# A minibinder interface on a bacterial S9 family peptidase

The target is a bacterial peptidase of the S9 family, and the chain shown may be a single domain of it. The site comprises two stretches of β-strand, with neighbouring loops and side chains.

Target sequence: MRSGDEAIILEIDEIPNQIPVDRDTQFGASERFSEGSVAPNNSWLALVTSGAAHSAGWLVKPHTQQLQPATFQYGGNITIGPWSEDSQYVVFVEKGPAGDRTLTVVDRKQLGETVEESAMPVRTPNHEAQPPTEQIYEAVGWRNGRLLFQVNGDRWFFDPDTEEVQQKS

Starting minibinder, 79 residues: MRLVLYPYFPADAGGKPRRAIYFIEAPPGDYPGARPRADPLAPDRVRVSLVDADDRVLASVTLSADAERVAEQVRRRNR

All structures and outcomes described here come from computation, and none has been measured.

At the start, binder strand 1 pairs with the target's Ile8 and Leu10, while binder strand 5 pairs with the target's Ser34 and Gly36. Each mutant is made from, and compared with, the best design so far. Mutations always refer to the binder, and target residues are identified as such.

## The end of strand 5

The mutation p.Ser64Pro replaces a serine that forms a backbone hydrogen bond with target Gly36 and rests against target Ser37. Predicted binding is much stronger, and the proline is carried forward. The binder shifts, placing Pro64 against target Val38 and Pro40, while binder Arg45 loses its salt bridge to target Glu35. Proline has no backbone NH to donate, but its compact, nonpolar ring probably suits this patch.

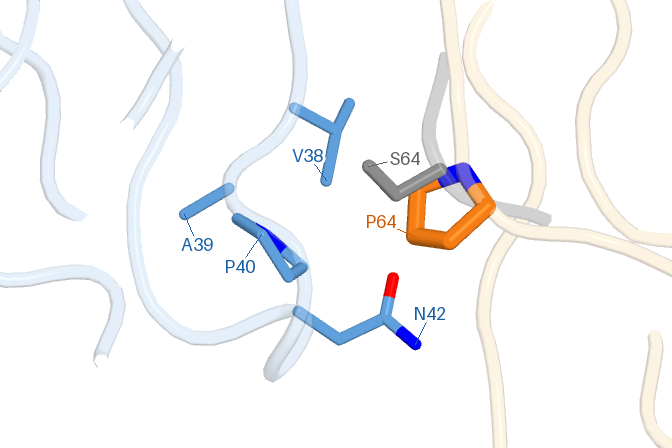
The p.Ser64Pro site with target Val38, Ala39, Pro40 and Asn42, showing the old side chain in gray, the new one in orange and the target's residues in blue. Throughout, dashed lines are the polar contacts of just the one model drawn; the text counts only contacts that most of the models share.

In p.Val61Leu + p.Leu63Trp, the original residues touch target Gly36 and Val38, respectively. Predicted binding is about the same, and the pair is not kept. Both larger side chains retain the same partners, suggesting that the extra bulk finds little more surface to cover.

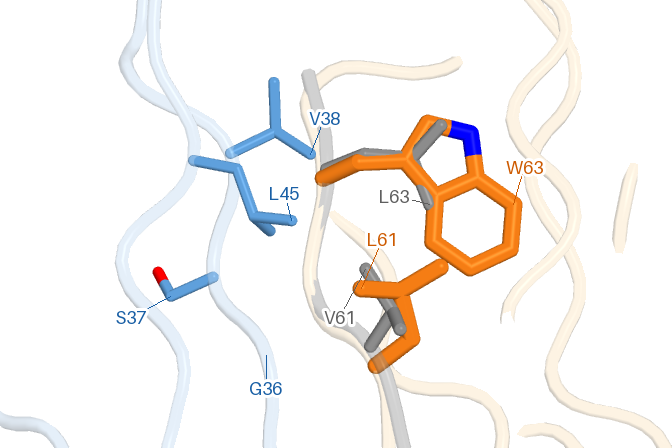
The p.Val61Leu + p.Leu63Trp sites with target Gly36, Ser37, Val38 and Leu45.

With p.Pro64Phe, an aromatic ring replaces the proline lying against target Val38 and Pro40. This mutant is predicted to bind far more weakly and is discarded. No reliable binding arrangement emerges. Hydrophobicity alone seems insufficient here, and proline's small size or backbone constraint may be what matters.

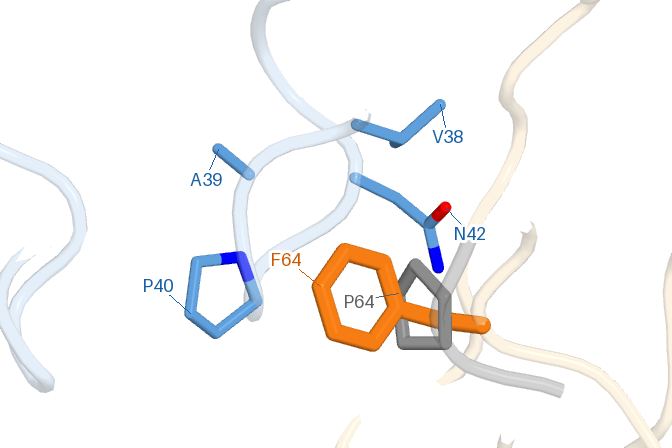
The p.Pro64Phe site with target Val38, Ala39, Pro40 and Asn42.

## Strand 1 and the adjoining sheet

The strand 1 mutation p.Val4Leu lengthens a residue that only grazes target Ala7, Ile8 and Ile9. Predicted binding is much weaker, so valine stays. The binder docks differently, with Leu4 forming a backbone hydrogen bond to target Leu10 and contacting target Phe33 and Leu47. These are former partners of binder Leu3 in the case of Leu10 and Phe33, which suggests that the strand has slipped into a less favorable register.

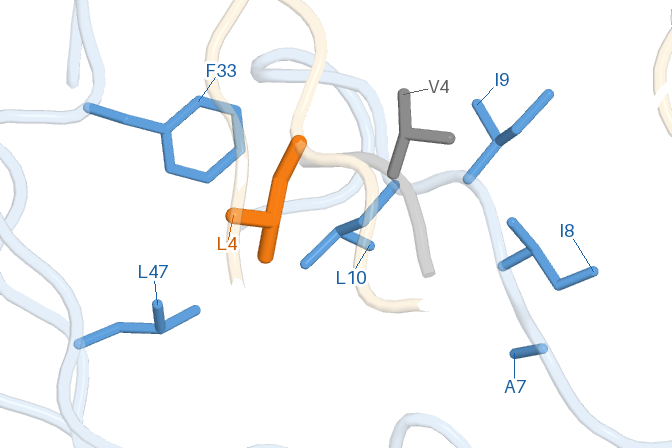
The p.Val4Leu site with target Ala7, Ile8, Ile9, Leu10, Phe33 and Leu47.

The mutant p.Phe23Ile + p.Asp30Glu alters strand 2 and a loop, at positions without lasting target contact. It is predicted to bind more tightly and becomes the best design so far. Neither new residue engages the target, although binder Val4 gains contact with target Ile8 and binder Arg2 loses its salt bridge to target Glu11. The contacts do not explain the gain, and neither mutation can be credited alone.

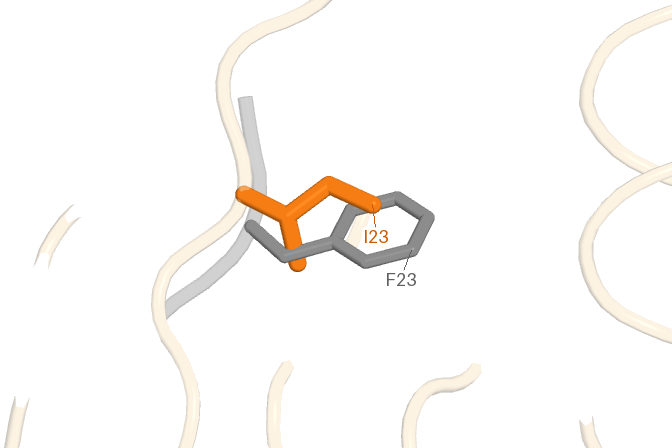
The p.Phe23Ile site, with no target residue near enough to draw.

Strand 5 changes at three positions in p.Ala59Trp + p.Val61His + p.Thr62Asn. Ala59 touches target Ser34, Val61 touches target Gly36, and Thr62 forms backbone hydrogen bonds with target Gly36 and Val38. The result is far weaker predicted binding, and the set is dropped. The mutant has no dependable placement on the target. Added bulk or the loss of two strand-favoring, β-branched residues could disrupt the pairing.

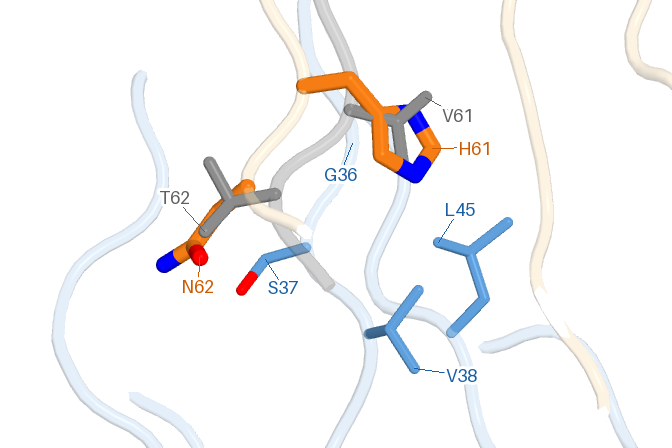
The p.Val61His and p.Thr62Asn sites with target Gly36, Ser37, Val38 and Leu45.

In p.Met1Leu + p.Ile24Phe + p.Leu63His, the original methionine bonds through its backbone to target Ile12 and lies against target Arg32 and Phe33. Ile24 also touches target Phe33, and Leu63 touches target Val38. This combination is predicted to bind more weakly and is set aside. Phe24 and His63 keep their partners, but Leu1 retains only the backbone bond, and binder Leu3 loses its packing with target Leu10 and Leu45. Looser nonpolar packing is a plausible cause, though no single mutation is isolated.

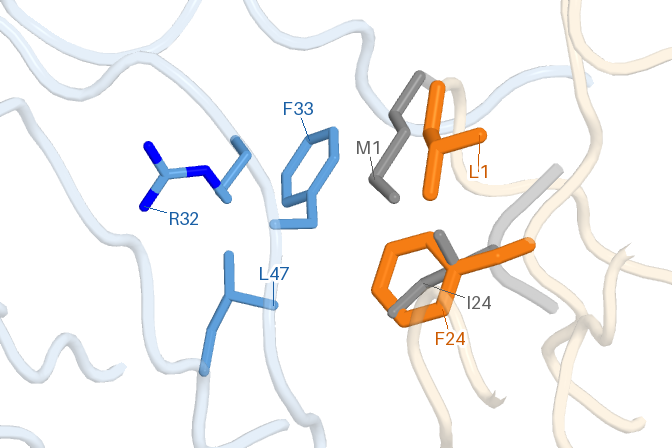
The p.Met1Leu and p.Ile24Phe sites with target Arg32, Phe33 and Leu47.

## The binder's N-terminal residues

The mutation p.Leu3Ala shortens a residue that pairs with the backbone of target Ile9 and Leu10 and nestles among target Ile9, Leu10, Phe33 and Leu45. Predicted binding becomes much weaker, and leucine is retained. In a shifted complex, Ala3 touches only target Phe33, and binder Met1 loses its hold on target Ile12, Arg32 and Phe33. A methyl group is probably too small to anchor the strand in this hydrophobic cluster.

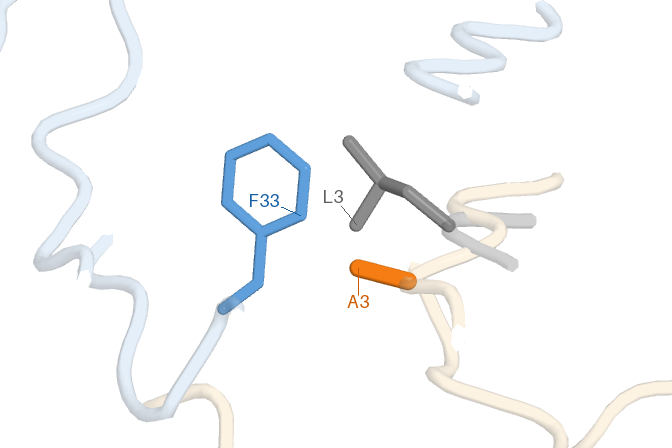
The p.Leu3Ala site with target Phe33.

For p.Val4Arg, the outgoing valine now rests against target Glu6 and Ile8. The mutant is predicted to bind far more weakly and is not kept. Arg4 merely brushes target Glu11, the binder moves, and its Leu3 loses a backbone bond to target Ile9. Since both leucine and arginine displace the binder, a short, β-branched residue may help hold this strand in place.

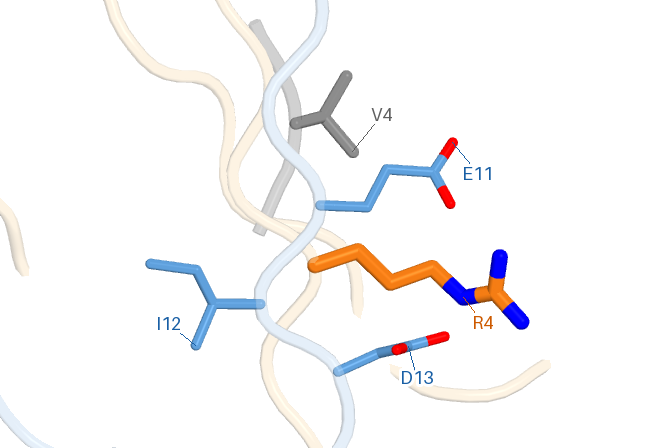
The p.Val4Arg site with target Glu11, Ile12 and Asp13.

The combination p.Arg2Asn + p.Leu3Ser + p.Arg45Ile replaces Arg2, which touches target Ile8 and Glu11, along with Leu3 in the hydrophobic cluster and Arg45, which has no stable target contact. Predicted binding is much weaker, and none of the three is retained. No well-defined complex is obtained. A small polar serine would fill the cluster poorly, although the other mutations may contribute.

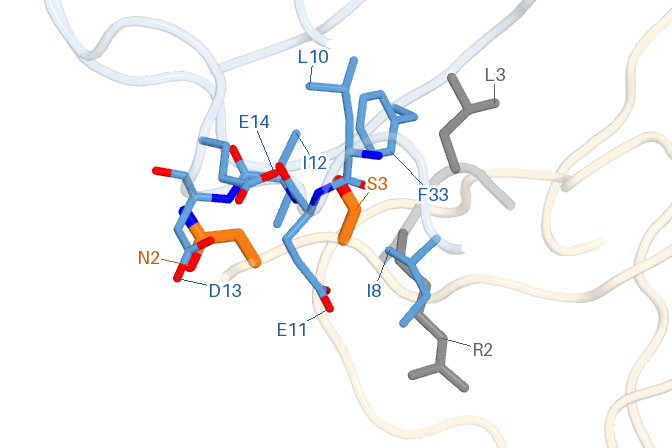
The p.Arg2Asn and p.Leu3Ser sites with target Ile8, Leu10, Glu11 and Phe33 among the residues drawn.

## Strands 1, 2 and 4

On strand 2, p.Arg19Phe replaces an arginine that touches target Asn42. The mutant is predicted to bind more tightly, and the phenylalanine is carried forward. Phe19 makes no persistent target contact in this model, but binder Tyr22 gains one with target Pro62, while binder Val4 loses target Ile8. The benefit may be indirect, as these contacts leave it largely unexplained.

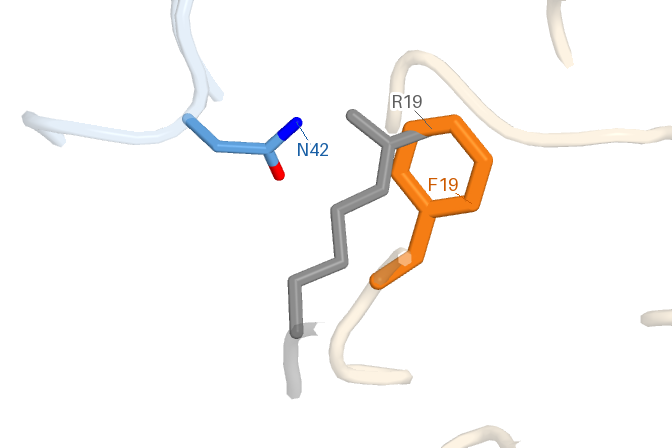
The p.Arg19Phe site with target Asn42.

The mutant p.Arg2Glu + p.Leu3Ile + p.Leu5Phe changes strand 1. In the current model, Arg2 touches target Ile8 and forms a salt bridge with target Glu11. Leu3 packs against target Ile9 and Leu45, and Leu5 touches target Ile9 and bonds to the backbone of target Ala7. Far weaker binding is predicted, so the set is discarded. The binder cannot be placed with confidence. Repulsion between the new glutamate and target Glu11 is one possible cause, and reshaped hydrophobic packing is another.

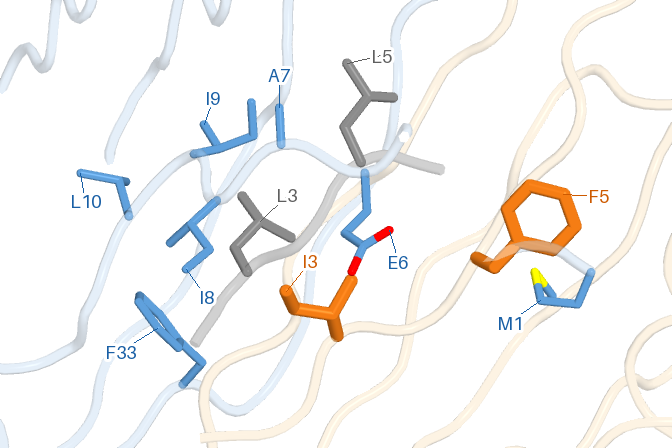
The p.Leu3Ile and p.Leu5Phe sites with target Ala7, Ile8, Ile9, Leu10 and Phe33 among the residues drawn.

On strand 4, p.Leu50Ala trims a residue without regular target contact. Predicted binding is essentially unchanged, and leucine remains. Ala50 likewise stays clear of the target, consistent with a position that contributes little to the interface.

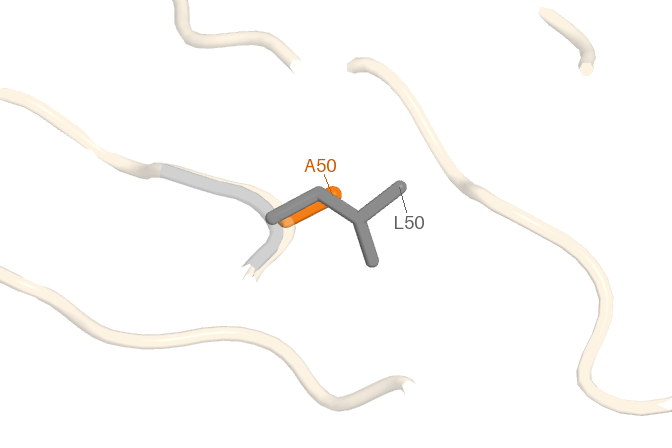
The p.Leu50Ala site, with no target residue in drawing range.

The mutation p.Leu3Ala recurs in the background containing Phe19, where Leu3 lies against target Ile9 and Leu45. Predicted binding is much weaker here too, and the mutant is dropped. Ala3 keeps the backbone bond to target Leu10 and touches target Phe33, but loses target Ile9 and Leu45. A large loss without a shift of the binder supports a direct role for the leucine side chain.

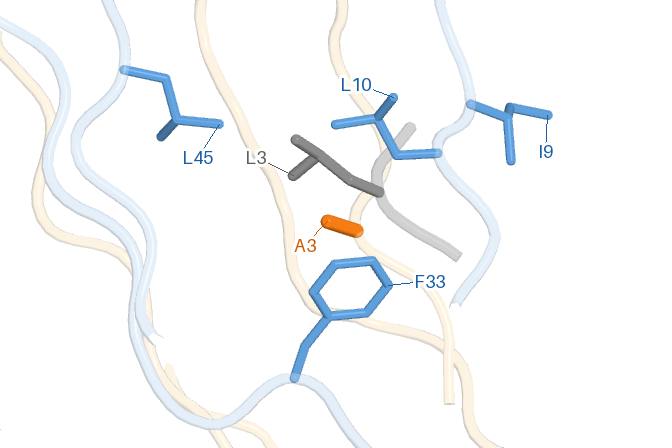
The p.Leu3Ala site with target Ile9, Leu10, Phe33 and Leu45.

In p.Leu3Phe + p.Tyr6Asn, the same leucine is enlarged, and a tyrosine touching target Met1 and Glu6 is shortened. The pair is predicted to bind much more weakly and is not adopted. No credible docking is found. Phenylalanine may fit the cluster badly, but the loss of the tyrosine ring could equally be responsible.

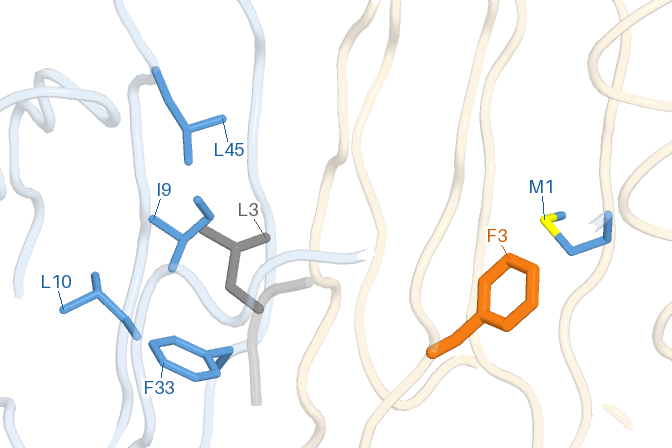
The p.Leu3Phe site with target Met1, Ile9, Leu10, Phe33 and Leu45.

## Strand 5 and its surroundings

The mutations p.Pro36Tyr + p.Asp66Pro + p.Arg69Glu fall in strand 3, a loop and the helix, where none of the original residues consistently touches the target. Predicted binding is stronger, making this the best design so far. Of the new residues, only Glu69 reaches the target, grazing its Met1. Elsewhere, binder Pro7 gains a backbone bond to target Gly4 and binder Ile24 meets target Glu35, while binder Leu63 loses target Val38. The three mutations may together adjust how the scaffold presents its strands.

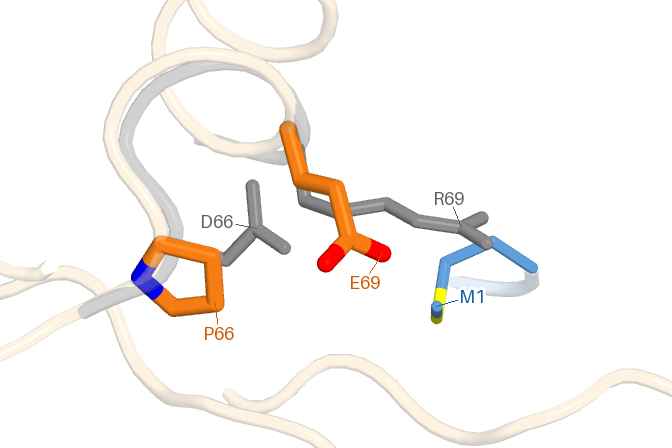
The p.Asp66Pro and p.Arg69Glu sites with target Met1.

The mutation p.Ala59Leu enlarges a strand 5 residue that rests on target Ser34. Binding is predicted to be far weaker, so alanine stays. Leu59 reaches target Phe33, Ser34 and Glu35, but binder Met1 loses its contacts with target Ile12, Arg32 and Phe33. The leucine may crowd out the methionine, which would fit the earlier result with the mutant containing Trp59.

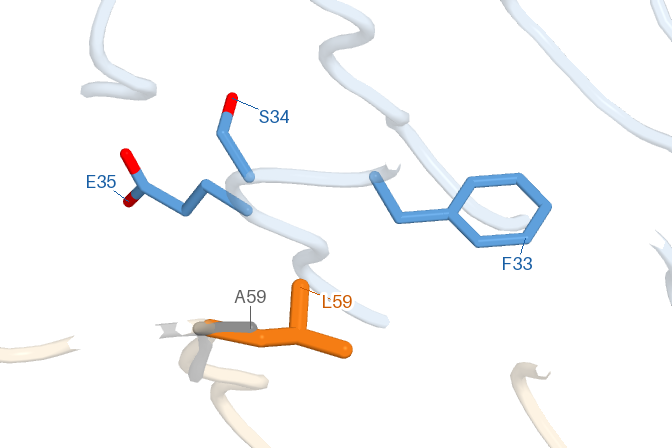
The p.Ala59Leu site with target Phe33, Ser34 and Glu35.

## The interface as a whole

The best design overall carries p.Arg19Phe + p.Phe23Ile + p.Asp30Glu + p.Pro36Tyr + p.Ser64Pro + p.Asp66Pro + p.Arg69Glu. It is predicted to bind much more tightly than the starting design, through a confidently modelled interface.

Final sequence: MRLVLYPYFPADAGGKPRFAIYIIEAPPGEYPGARYRADPLAPDRVRVSLVDADDRVLASVTLPAPAEEVAEQVRRRNR

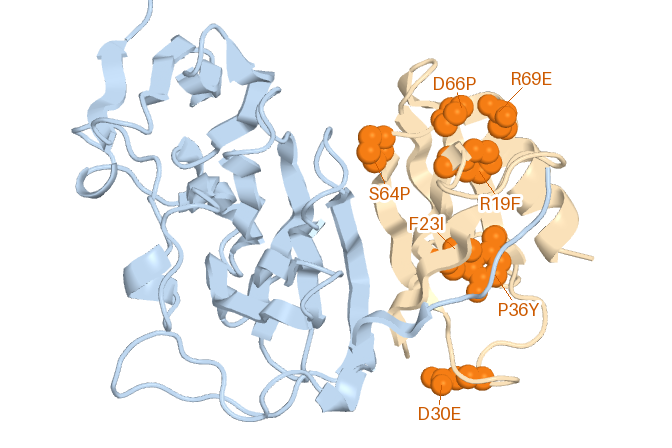
The whole final complex, with the target in pale blue, the binder in pale orange and side chains that differ from the start as orange spheres.

The predictions favor a binder that pairs backbones along two stretches of this target. Binder residues 1 to 9 follow the target from Ile12 back to Arg2, and binder residues 58 to 62 follow it from Arg32 to Val38. The clearest side-chain preferences are leucine at position 3 against target Ile9 and Leu45, a compact valine at 4, a small alanine at 59 and proline at 64 against target Val38 and Pro40. With less direct evidence, the models support binder Met1 over target Arg32 and Phe33, binder Arg2 near target Glu11, and binder Tyr22 against target Ile9, Val38, Leu45 and Pro62.

Changes outside the main contacts can also strengthen predicted binding, for reasons that remain uncertain. The predictions argue against shrinking position 3, lengthening position 4, or adding bulk at 59 or 64, and against any extra contact gained at the cost of the strand pairing.